# Substitutions in a minibinder against Oleispira YrbL

A tryptophan, with its broad double ring, sits beside a glutamate in one helix of the PhoP regulatory network protein YrbL from Oleispira. This protein, or possibly one domain of it, is the target for a 63-residue minibinder.

Target sequence: MNNEIYLTDELIVGKGRDRVCYQHPHDSNLCIKVSISDNKQSKREVSYFNFLNKKNTDLSKISVFRGTVKTDKGLGYTFDLIRDYDKKVSKTLRQCLESQEFSIEWIQPQLNELKNYLISNKICVRDISPSNISCERTPNGVNLLIIDGVSNSNINPLTIRLQSLVNTSIDKAWKGLERKLARIDRALMSNNE

Starting binder: MKFILKVLKDAQGQIPWPKGDEVDAYEINKDKVKLEHNGIKLIYRKRTIRLFIKKGIVEIIKQ

The predicted pose of the binder on its target:
């Protein structure tokens, strides 16, 4: 009996420092993240998702952990794969900004909505970057979702229990995002001058 | 200061208004302009507006 999932390079939708993300070959709504060296990041994410699930947290703007699978490349951690309404894999915010598909000013209302969502739902993020935000195209516009970095690896346990400490953690991560967005923007403006 | 930007071509993702619209533009400070039209208000940097003009997305029309 072979219940092992076989992952090919054609399935890759993203590659980070610590993990490679593959489309799930048998479920188009899932991706499989496989660690390059160890599973410490994935285990921390699972622990935090278990905490959020126990609280019945609204996860509507997060790529949610859906379980583990055995793969030929190691233990896989499955997450929601965000797709546009035409079923193409949604681009990241970095991809959309670098291709100039939209400007930072144009997407700012959706960025504000994402920040307010994190605050309202008390969702701590370790590090947020334009590569960890997906731009889901819907019939009504663009929806922003967090697709990586939802973990407690750098979060004090007291932080996740106290609203004021959660807000501080989110504000810090958001300032980091703003600096990275400004860096992308400066690179684009320099190339167009 | 107030001026009008005419949208010269559709630029989904850059500005929310279609070709032909005339958008009110208000200087906020030396670096930023508020654009508003049809109930939508967005703040743009002057550098971004100058880029839109260079790319032929909008043009300034005088009042």
């Amino acid at each position: 009996m072979n219940n092992e999932i076989y992952l090919t390079d054609e399935l890759i939708v993203g590659k980070g420092r610590d993990r490679v993300c593959y489309q799930h070959p048998h479920d188009s709504n899932l991706c499989i993240k496989v660690s390059i060296s160890d599973n410490k990041q994935s285990k921390r994410e699972v622990s935090y998702f278990n905490f959020l699930n126990k609280k019945n947290t609204d996860l509507s703007k997060i790529s949610v952990f859906r379980g583990t699978v055995k793969t030929d490349k190691g233990l896989g951690y499955t997450f929601d794969l965000i797709r546009d309404y035409d079923k193409k894999v949604s681009k990241t915010l970095r991809q959309c900004l670098e291709s100039q598909e939209f400007s930072i000013e144009w997407i700012q209302p959706q960025l504000n909505e994402l920040k307010n969502y994190l605050i309202s739902n008390k969702i701590c993020v370790r590090d947020i970057s334009p590569s960890n935000i997906s731009c889901e195209r819907t019939p009504n516009g663009v929806n922003l979702l967090i697709i990586d970095g939802v973990s407690n690896s750098n979060i004090n346990p007291l932080t996740i229990r106290l609203q004021s400490l959660v807000n501080t953690s989110i504000d810090k991560a958001w300032k980091g995002l703003e600096r990275k967005l400004a860096r992308i923007d400066r690179a684009l403006m320099s190339n167009n001058e | 200061m107030k001026f009008i930007l005419k949208v010269l071509k559709d630029a989904q993702g850059q500005i929310p208004w279609p070709k032909g619209d005339e958008v009110d533009a208000y200087e906020i400070n030396k670096d930023k302009v508020k654009l508003e039209h049809n109930g939508i208000k967005l703040i743009y940097r002057k550098r971004t507006i100058r880029l839109f003009i260079k790319k032929g997305i909008v043009e300034i029309i005088k009042q």

Every structure and every change in binding described here is predicted, and none is measured. Each step alters the running best, initially the starting binder, which the prediction cannot place reliably on the target. Substitutions always refer to the binder.

## Step 1: p.Lys55Arg

Q: Lys55, in the binder's helix, has no known partner. Does the p.Lys55Arg variant represent an improvement in predicted binding?

A: No; it is about level, and the starting binder stays. The positive charge is conserved, and the binder's placement remains uncertain.

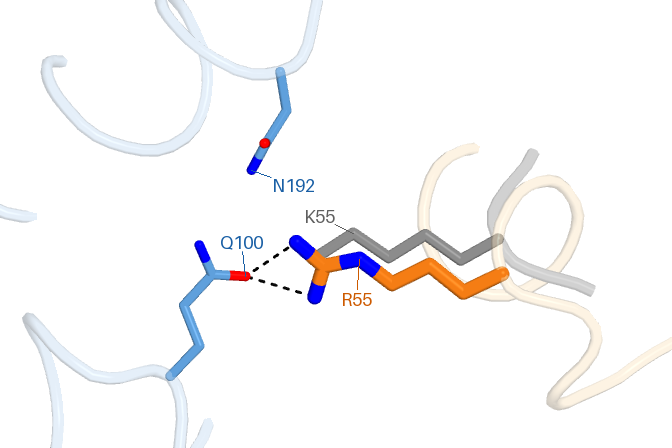
Close-up of p.Lys55Arg with target Gln100 and Asn192, showing the old side chain in gray, the new one in orange and target residues in blue. Throughout, dashed lines are the polar contacts of just the one model drawn; some don't hold up in repeat predictions, and the text doesn't count them.

## Step 2: p.Leu51His

Q: Leu51, in the same helix, also lacks defined contacts. Is p.Leu51His expected to increase affinity?

A: No; a decrease is expected, and it is dropped. Histidine is more polar than leucine, but without a dependable complex the cause is unclear.

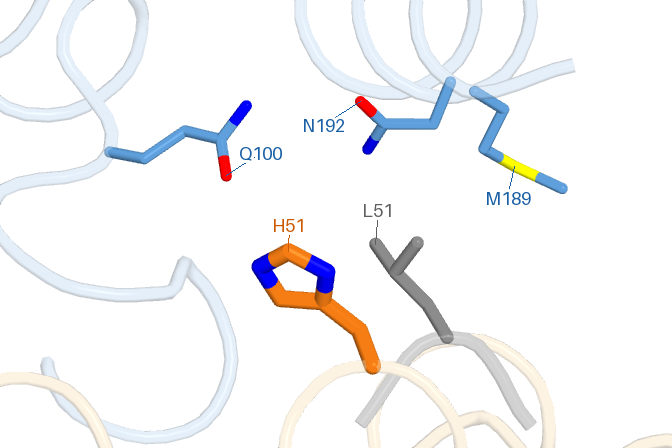
Close-up of p.Leu51His with target Gln100, Met189 and Asn192.

## Step 3: p.Ile15Tyr and p.Leu42Tyr

Q: Neither Ile15, in a loop, nor Leu42, in the fourth strand, has an established partner. Do p.Ile15Tyr and p.Leu42Tyr help or hurt predicted binding?

A: They hurt, and are discarded. The added aromatic bulk yields no settled interface that could explain the loss.

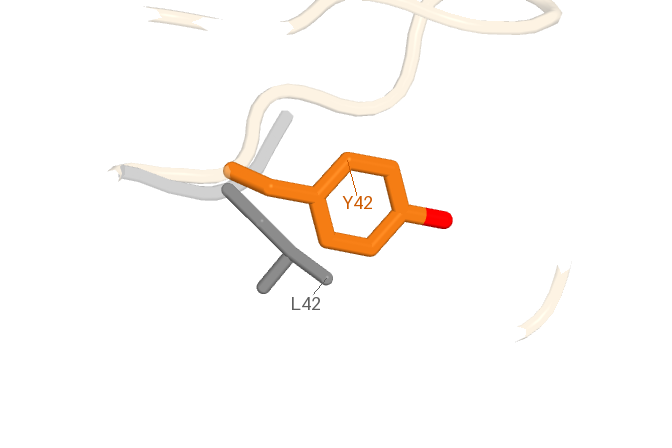
Superimposed view of p.Leu42Tyr, with no target residue near enough to draw.

## Step 4: p.Gln12Pro and p.Gly13Tyr

Q: Loop residues Gln12 and Gly13 have no reliable contacts. True or false: the variant with p.Gln12Pro and p.Gly13Tyr is predicted to outperform the running best.

A: False, it would underperform, and is set aside. Docking stays uncertain. Adding proline and removing glycine both restrict a backbone, which may suit this loop poorly.

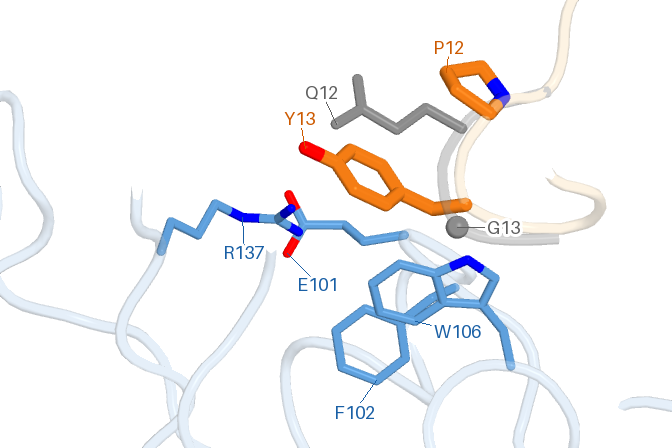
Close-up of p.Gln12Pro and p.Gly13Tyr with target Glu101, Phe102, Trp106 and Arg137.

## Step 5: p.Arg45Ser and p.Thr48Ser

Q: Arg45, in the fourth strand, and Thr48, in the helix, have no assignable partners. Do p.Arg45Ser and p.Thr48Ser improve predicted binding?

A: No, they are a regression and are not kept. A charge and a methyl group disappear together, and the unresolved complex cannot show which matters.

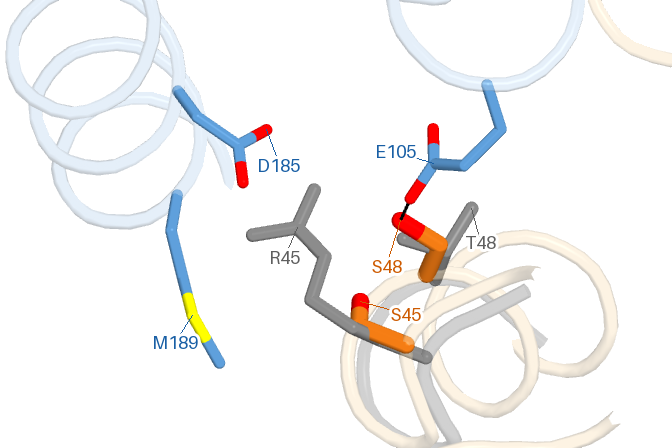
Close-up of p.Arg45Ser and p.Thr48Ser with target Glu105, Asp185 and Met189.

## Step 6: p.Gln14Val and p.Ile15Met

Q: Loop residues Gln14 and Ile15 lack trustworthy contacts. Are p.Gln14Val and p.Ile15Met expected to increase affinity?

A: No; a decrease is expected, so both are dropped. Valine lacks glutamine's hydrogen-bonding amide, but no firm binding mode emerges to support an explanation.

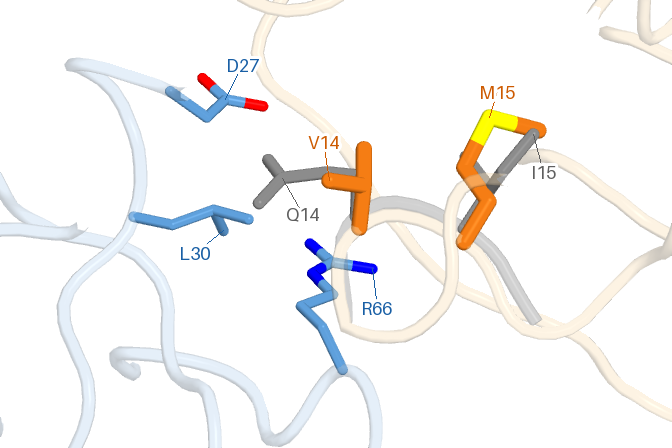
Superimposed view of p.Gln14Val and p.Ile15Met with target Asp27, Leu30 and Arg66.

## Step 7: p.Arg45Lys

Q: Strand residue Arg45 still has no defined partner. Does p.Arg45Lys help or hurt predicted binding?

A: Neither, so arginine stays. Keeping the charge may make the swap harmless, though a tie between two poorly placed binders says little.

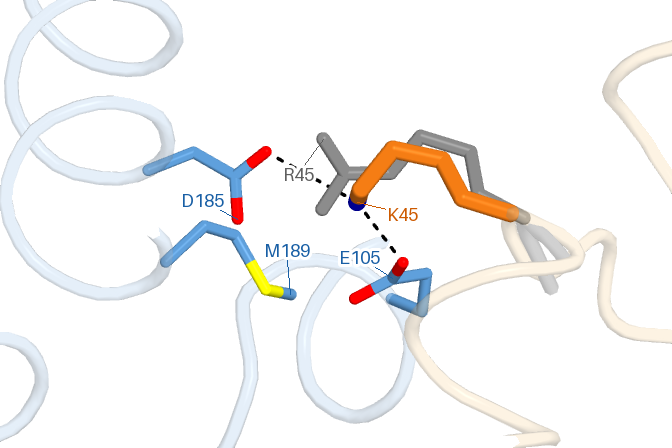
Close-up of p.Arg45Lys with target Glu105, Asp185 and Met189.

## Step 8: p.Pro16Lys and p.Ile43Val

Q: Contacts are unknown for Pro16, in a loop, and Ile43, in the fourth strand. True or false: the variant with p.Pro16Lys and p.Ile43Val is predicted to outperform the running best.

A: False, it would underperform, and is left behind. It too has no clear position on the target, so the loss goes unexplained.

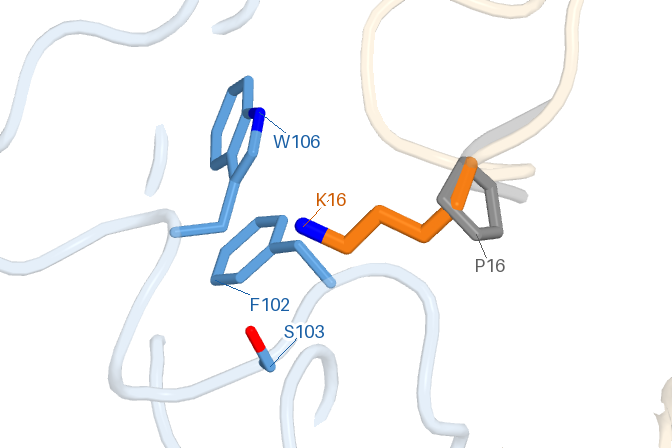
Superimposed view of p.Pro16Lys with target Phe102, Ser103 and Trp106.

## Step 9: p.Gln12Phe

Q: Loop residue Gln12 has no established contacts. Does the p.Gln12Phe variant represent an improvement in predicted binding?

A: Yes, a large one, and it becomes the running best. The binder now docks convincingly, with Phe12 nestled against target Phe102, Trp106, Arg137, Gly141 and Val142. Aromatic rings, a valine and the hydrocarbon stem of an arginine offer largely nonpolar surface. A phenyl ring can cover such surface without burying a polar amide, which probably lets it anchor the binder.

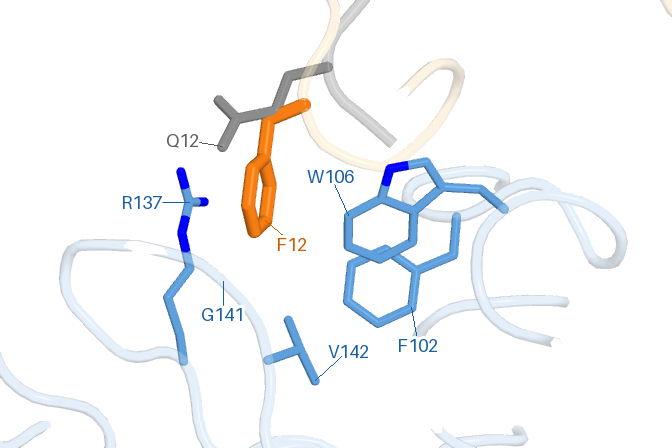
Close-up of p.Gln12Phe with target Phe102, Trp106, Arg137, Gly141 and Val142.

## Step 10: p.Phe12Ala and p.Tyr44His

Q: Binder Phe12 occupies the target's Trp106 patch, and strand residue Tyr44 rests against target Glu105. Are p.Phe12Ala and p.Tyr44His expected to increase affinity?

A: No; a large decrease is expected, and both are rejected. The complex loses its definition. Alanine's methyl group probably leaves the patch uncovered, although His44 may share the blame.

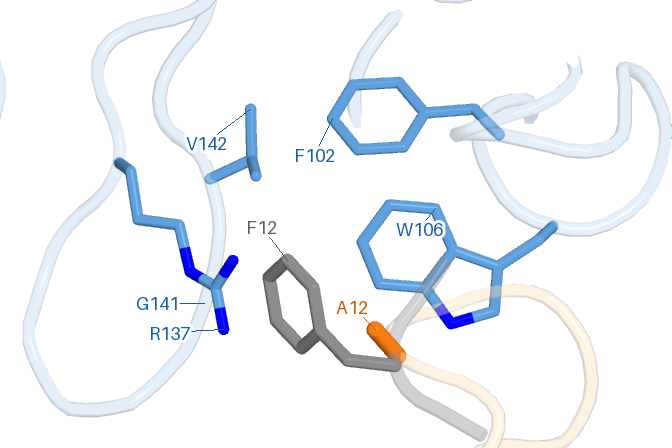
Superimposed view of p.Phe12Ala with target Phe102, Trp106, Arg137, Gly141 and Val142.

## Step 11: p.Leu51Asn and p.Lys55Tyr

Q: In the binder's helix, Leu51 grazes target Gln100 and Asn192, while Lys55 just reaches Gln100. Do p.Leu51Asn and p.Lys55Tyr help or hurt predicted binding?

A: They hurt badly and are dropped. The binder can no longer be placed reliably, which the loss of such light contacts hardly explains. Leu51 may support the binder's own fold, since both polar replacements appear in poorer variants, but that is conjecture.

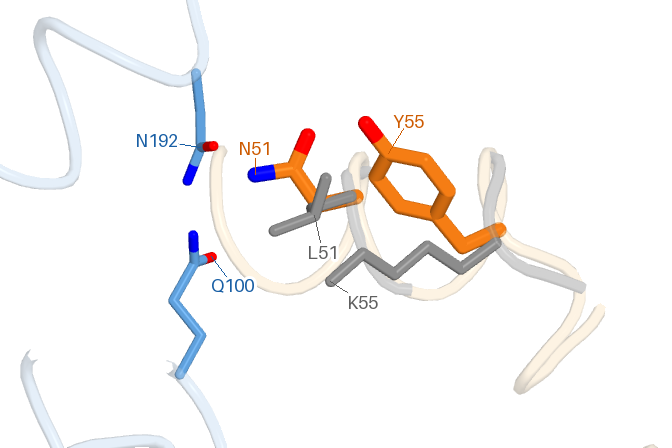
Superimposed view of p.Leu51Asn and p.Lys55Tyr with target Gln100 and Asn192.

## Step 12: p.Glu27Asp and p.Arg47Trp

Q: Glu27, in the second strand, has no lasting contact with the target, while helix residue Arg47 leans on target Met189. True or false: the variant with p.Glu27Asp and p.Arg47Trp is predicted to outperform the running best.

A: False, the two would roughly tie, so the running best stands. Asp27 makes no persistent contact either. Trp47 lies against target Met189 and also Asn192, showing that wider contact need not bring a predicted gain.

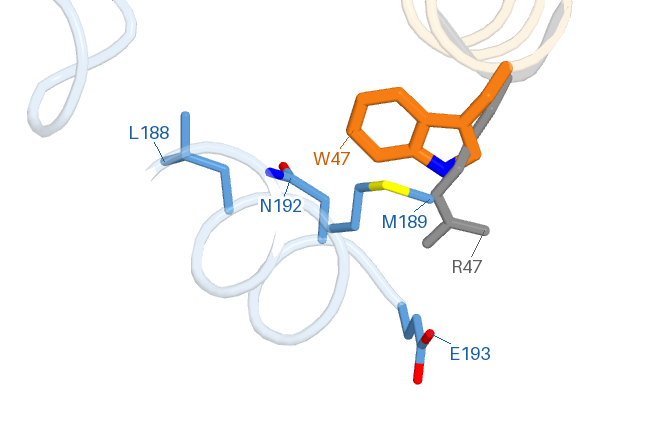
Close-up of p.Arg47Trp with target Leu188, Met189, Asn192 and Glu193.

## Step 13: p.Thr48Lys

Q: Helix residue Thr48 sits against target Glu105 and hydrogen-bonds to it. Does the p.Thr48Lys variant represent an improvement in predicted binding?

A: No, it is a large regression, and threonine stays. No dependable complex remains. Lysine might seem a natural partner for glutamate, but its long chain probably fits poorly where a compact hydroxyl-bearing side chain already reaches the carboxylate. Opposite charges still need suitable geometry.

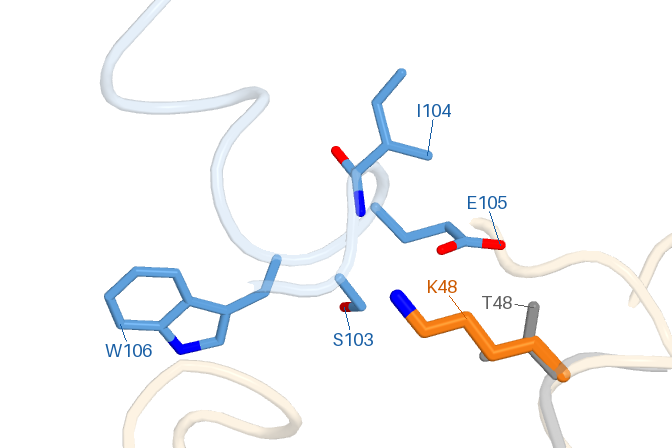
Superimposed view of p.Thr48Lys with target Ser103, Ile104, Glu105 and Trp106.

## Step 14: p.Arg47Trp and p.Lys55Arg

Q: Along the binder's helix, Arg47 touches target Met189 and Lys55 brushes target Gln100. Are p.Arg47Trp and p.Lys55Arg expected to increase affinity?

A: Yes, an increase is expected, and both enter the running best. Trp47 keeps the Met189 contact, while Arg55 hydrogen-bonds to target Gln100 and Asn192. Arginine's reach and multiple donors suit these amides, and its tie in step 1 may reflect the lack of an anchored binder. Still, neither substitution is tested alone in the docked design, so the credit belongs to the pair.

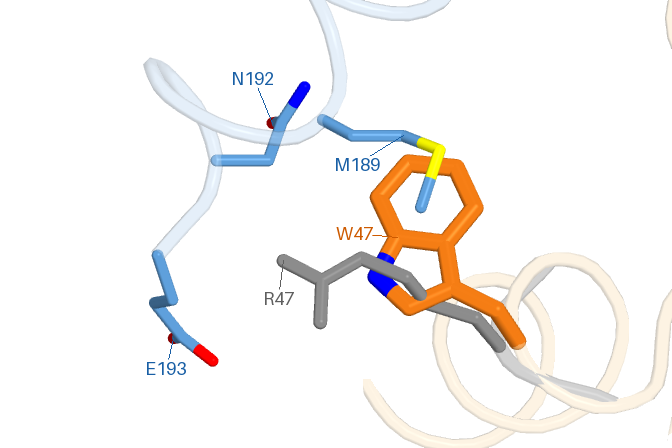
Close-up of p.Arg47Trp with target Met189, Asn192 and Glu193.

## Step 15: p.Phe12Pro and p.Arg45Ile

Q: Binder Phe12 covers the target's Trp106 patch. Strand residue Arg45 forms salt bridges with target Glu105 and Asp185, and its backbone hydrogen-bonds to Glu105. Do p.Phe12Pro and p.Arg45Ile help or hurt predicted binding?

A: They hurt severely and are discarded. The docking becomes uncertain. Proline offers little ring surface and isoleucine cannot form salt bridges, so both changes plausibly contribute.

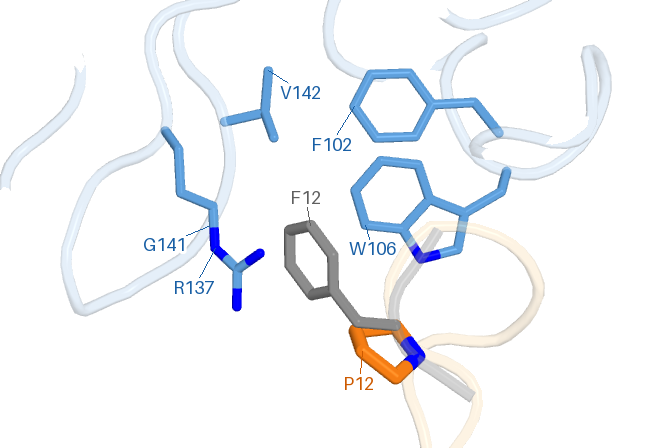
Superimposed view of p.Phe12Pro with target Phe102, Trp106, Arg137, Gly141 and Val142.

## Step 16: p.Phe12Leu and p.Trp47Lys

Q: Binder Phe12 lies in the same patch, and Trp47 rests on target Met189. True or false: the variant with p.Phe12Leu and p.Trp47Lys is predicted to outperform the running best.

A: False, it would fall far short, and is not kept. Its placement is unreliable. Leucine is nonpolar but lacks a flat aromatic face, so shape may matter at position 12. The effect of Lys47 cannot be separated out.

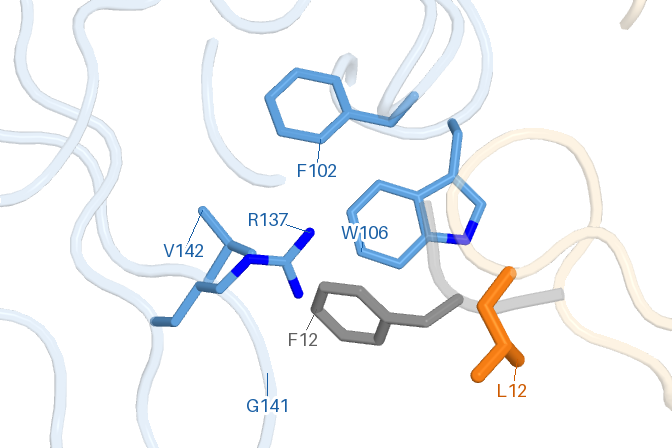
Close-up of p.Phe12Leu with target Phe102, Trp106, Arg137, Gly141 and Val142.

## Step 17: p.Pro18Lys and p.Leu42Phe

Q: Loop residue Pro18 has no regular target partner, while strand residue Leu42 touches target Pro109. Do p.Pro18Lys and p.Leu42Phe improve predicted binding?

A: Yes, and both are carried forward. Lys18 also lacks a regular partner, but Phe42 spans target Glu105, Trp106 and Pro109. Meanwhile binder Pro16 loses contact with Trp106, and Phe12 with target Phe102. Broader coverage of the target helix is a plausible cause, though Lys18 could act by reshaping the loop. Tyrosine at 42 belongs to a poorer variant in step 3, but that one lacks Phe12 and also changes Ile15.

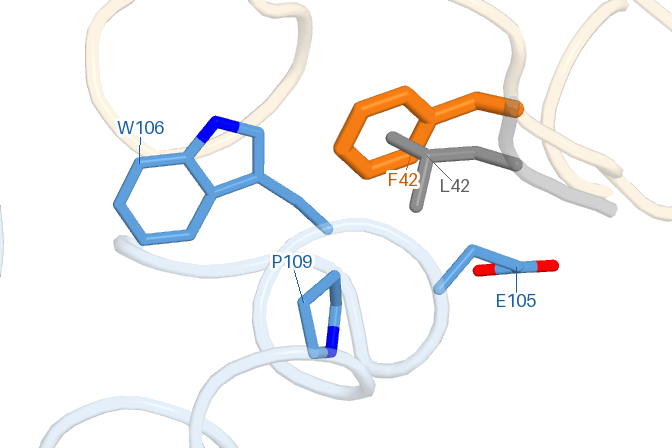
Close-up of p.Leu42Phe with target Glu105, Trp106 and Pro109.

## Step 18: p.Phe12Pro

Q: Binder Phe12 now contacts target Trp106, Arg137, Gly141 and Val142. Is p.Phe12Pro expected to increase affinity?

A: No; a decrease is expected, and phenylalanine stays. Pro12 only skims target Glu101, and a new hydrogen bond from binder Gln14 to the backbone of target Ser103 does not compensate. The lost aromatic packing is the likely cost, although this time the binder remains docked.

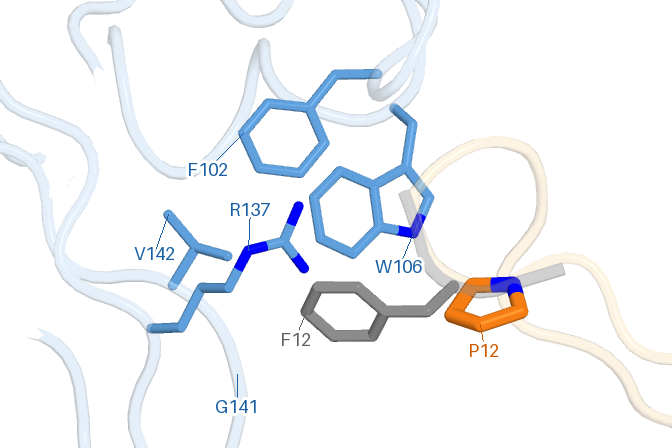
Close-up of p.Phe12Pro with target Phe102, Trp106, Arg137, Gly141 and Val142.

## The overall best

The step 17 design is the best, carrying p.Gln12Phe, p.Pro18Lys, p.Leu42Phe, p.Arg47Trp and p.Lys55Arg. It is predicted to bind far better than the starting binder, through a well-defined interface.

Final binder: MKFILKVLKDAFGQIPWKKGDEVDAYEINKDKVKLEHNGIKFIYRKWTIRLFIKRGIVEIIKQ

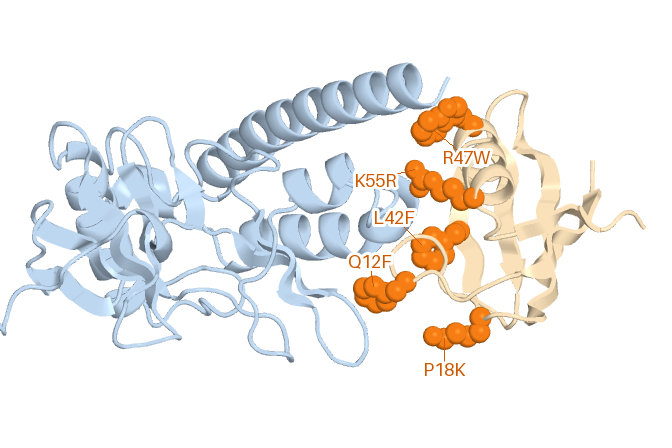
The whole final complex, with the target pale blue, the binder pale orange and side chains that differ from the start as orange spheres.

## What this target wants

Above all, the predictions favor phenylalanine at binder position 12, against target Trp106, Arg137, Gly141 and Val142. Beside it, binder Gly13 and Gln14 use their backbones to hydrogen-bond with target Ser103, and the Gln14 side chain bonds to the backbone of target Gln100 and Glu101.

Target Glu105 is the polar hub. The favored design meets it with a small hydroxyl-bearing Thr48, an aromatic Tyr44 and a positive Arg45 that also reaches target Asp185. With less certainty, because they arrive in pairs, the predictions favor Phe42 across target Glu105, Trp106 and Pro109, Trp47 on target Met189, and Arg55 donating a hydrogen bond to target Gln100.

The clearest things to avoid in the binder are proline at 12, lysine at 48 and histidine at 51, each predicted to weaken binding on its own. Alanine or leucine at 12 and uncharged residues at 45 also look unfavorable, though they are only tested alongside other substitutions.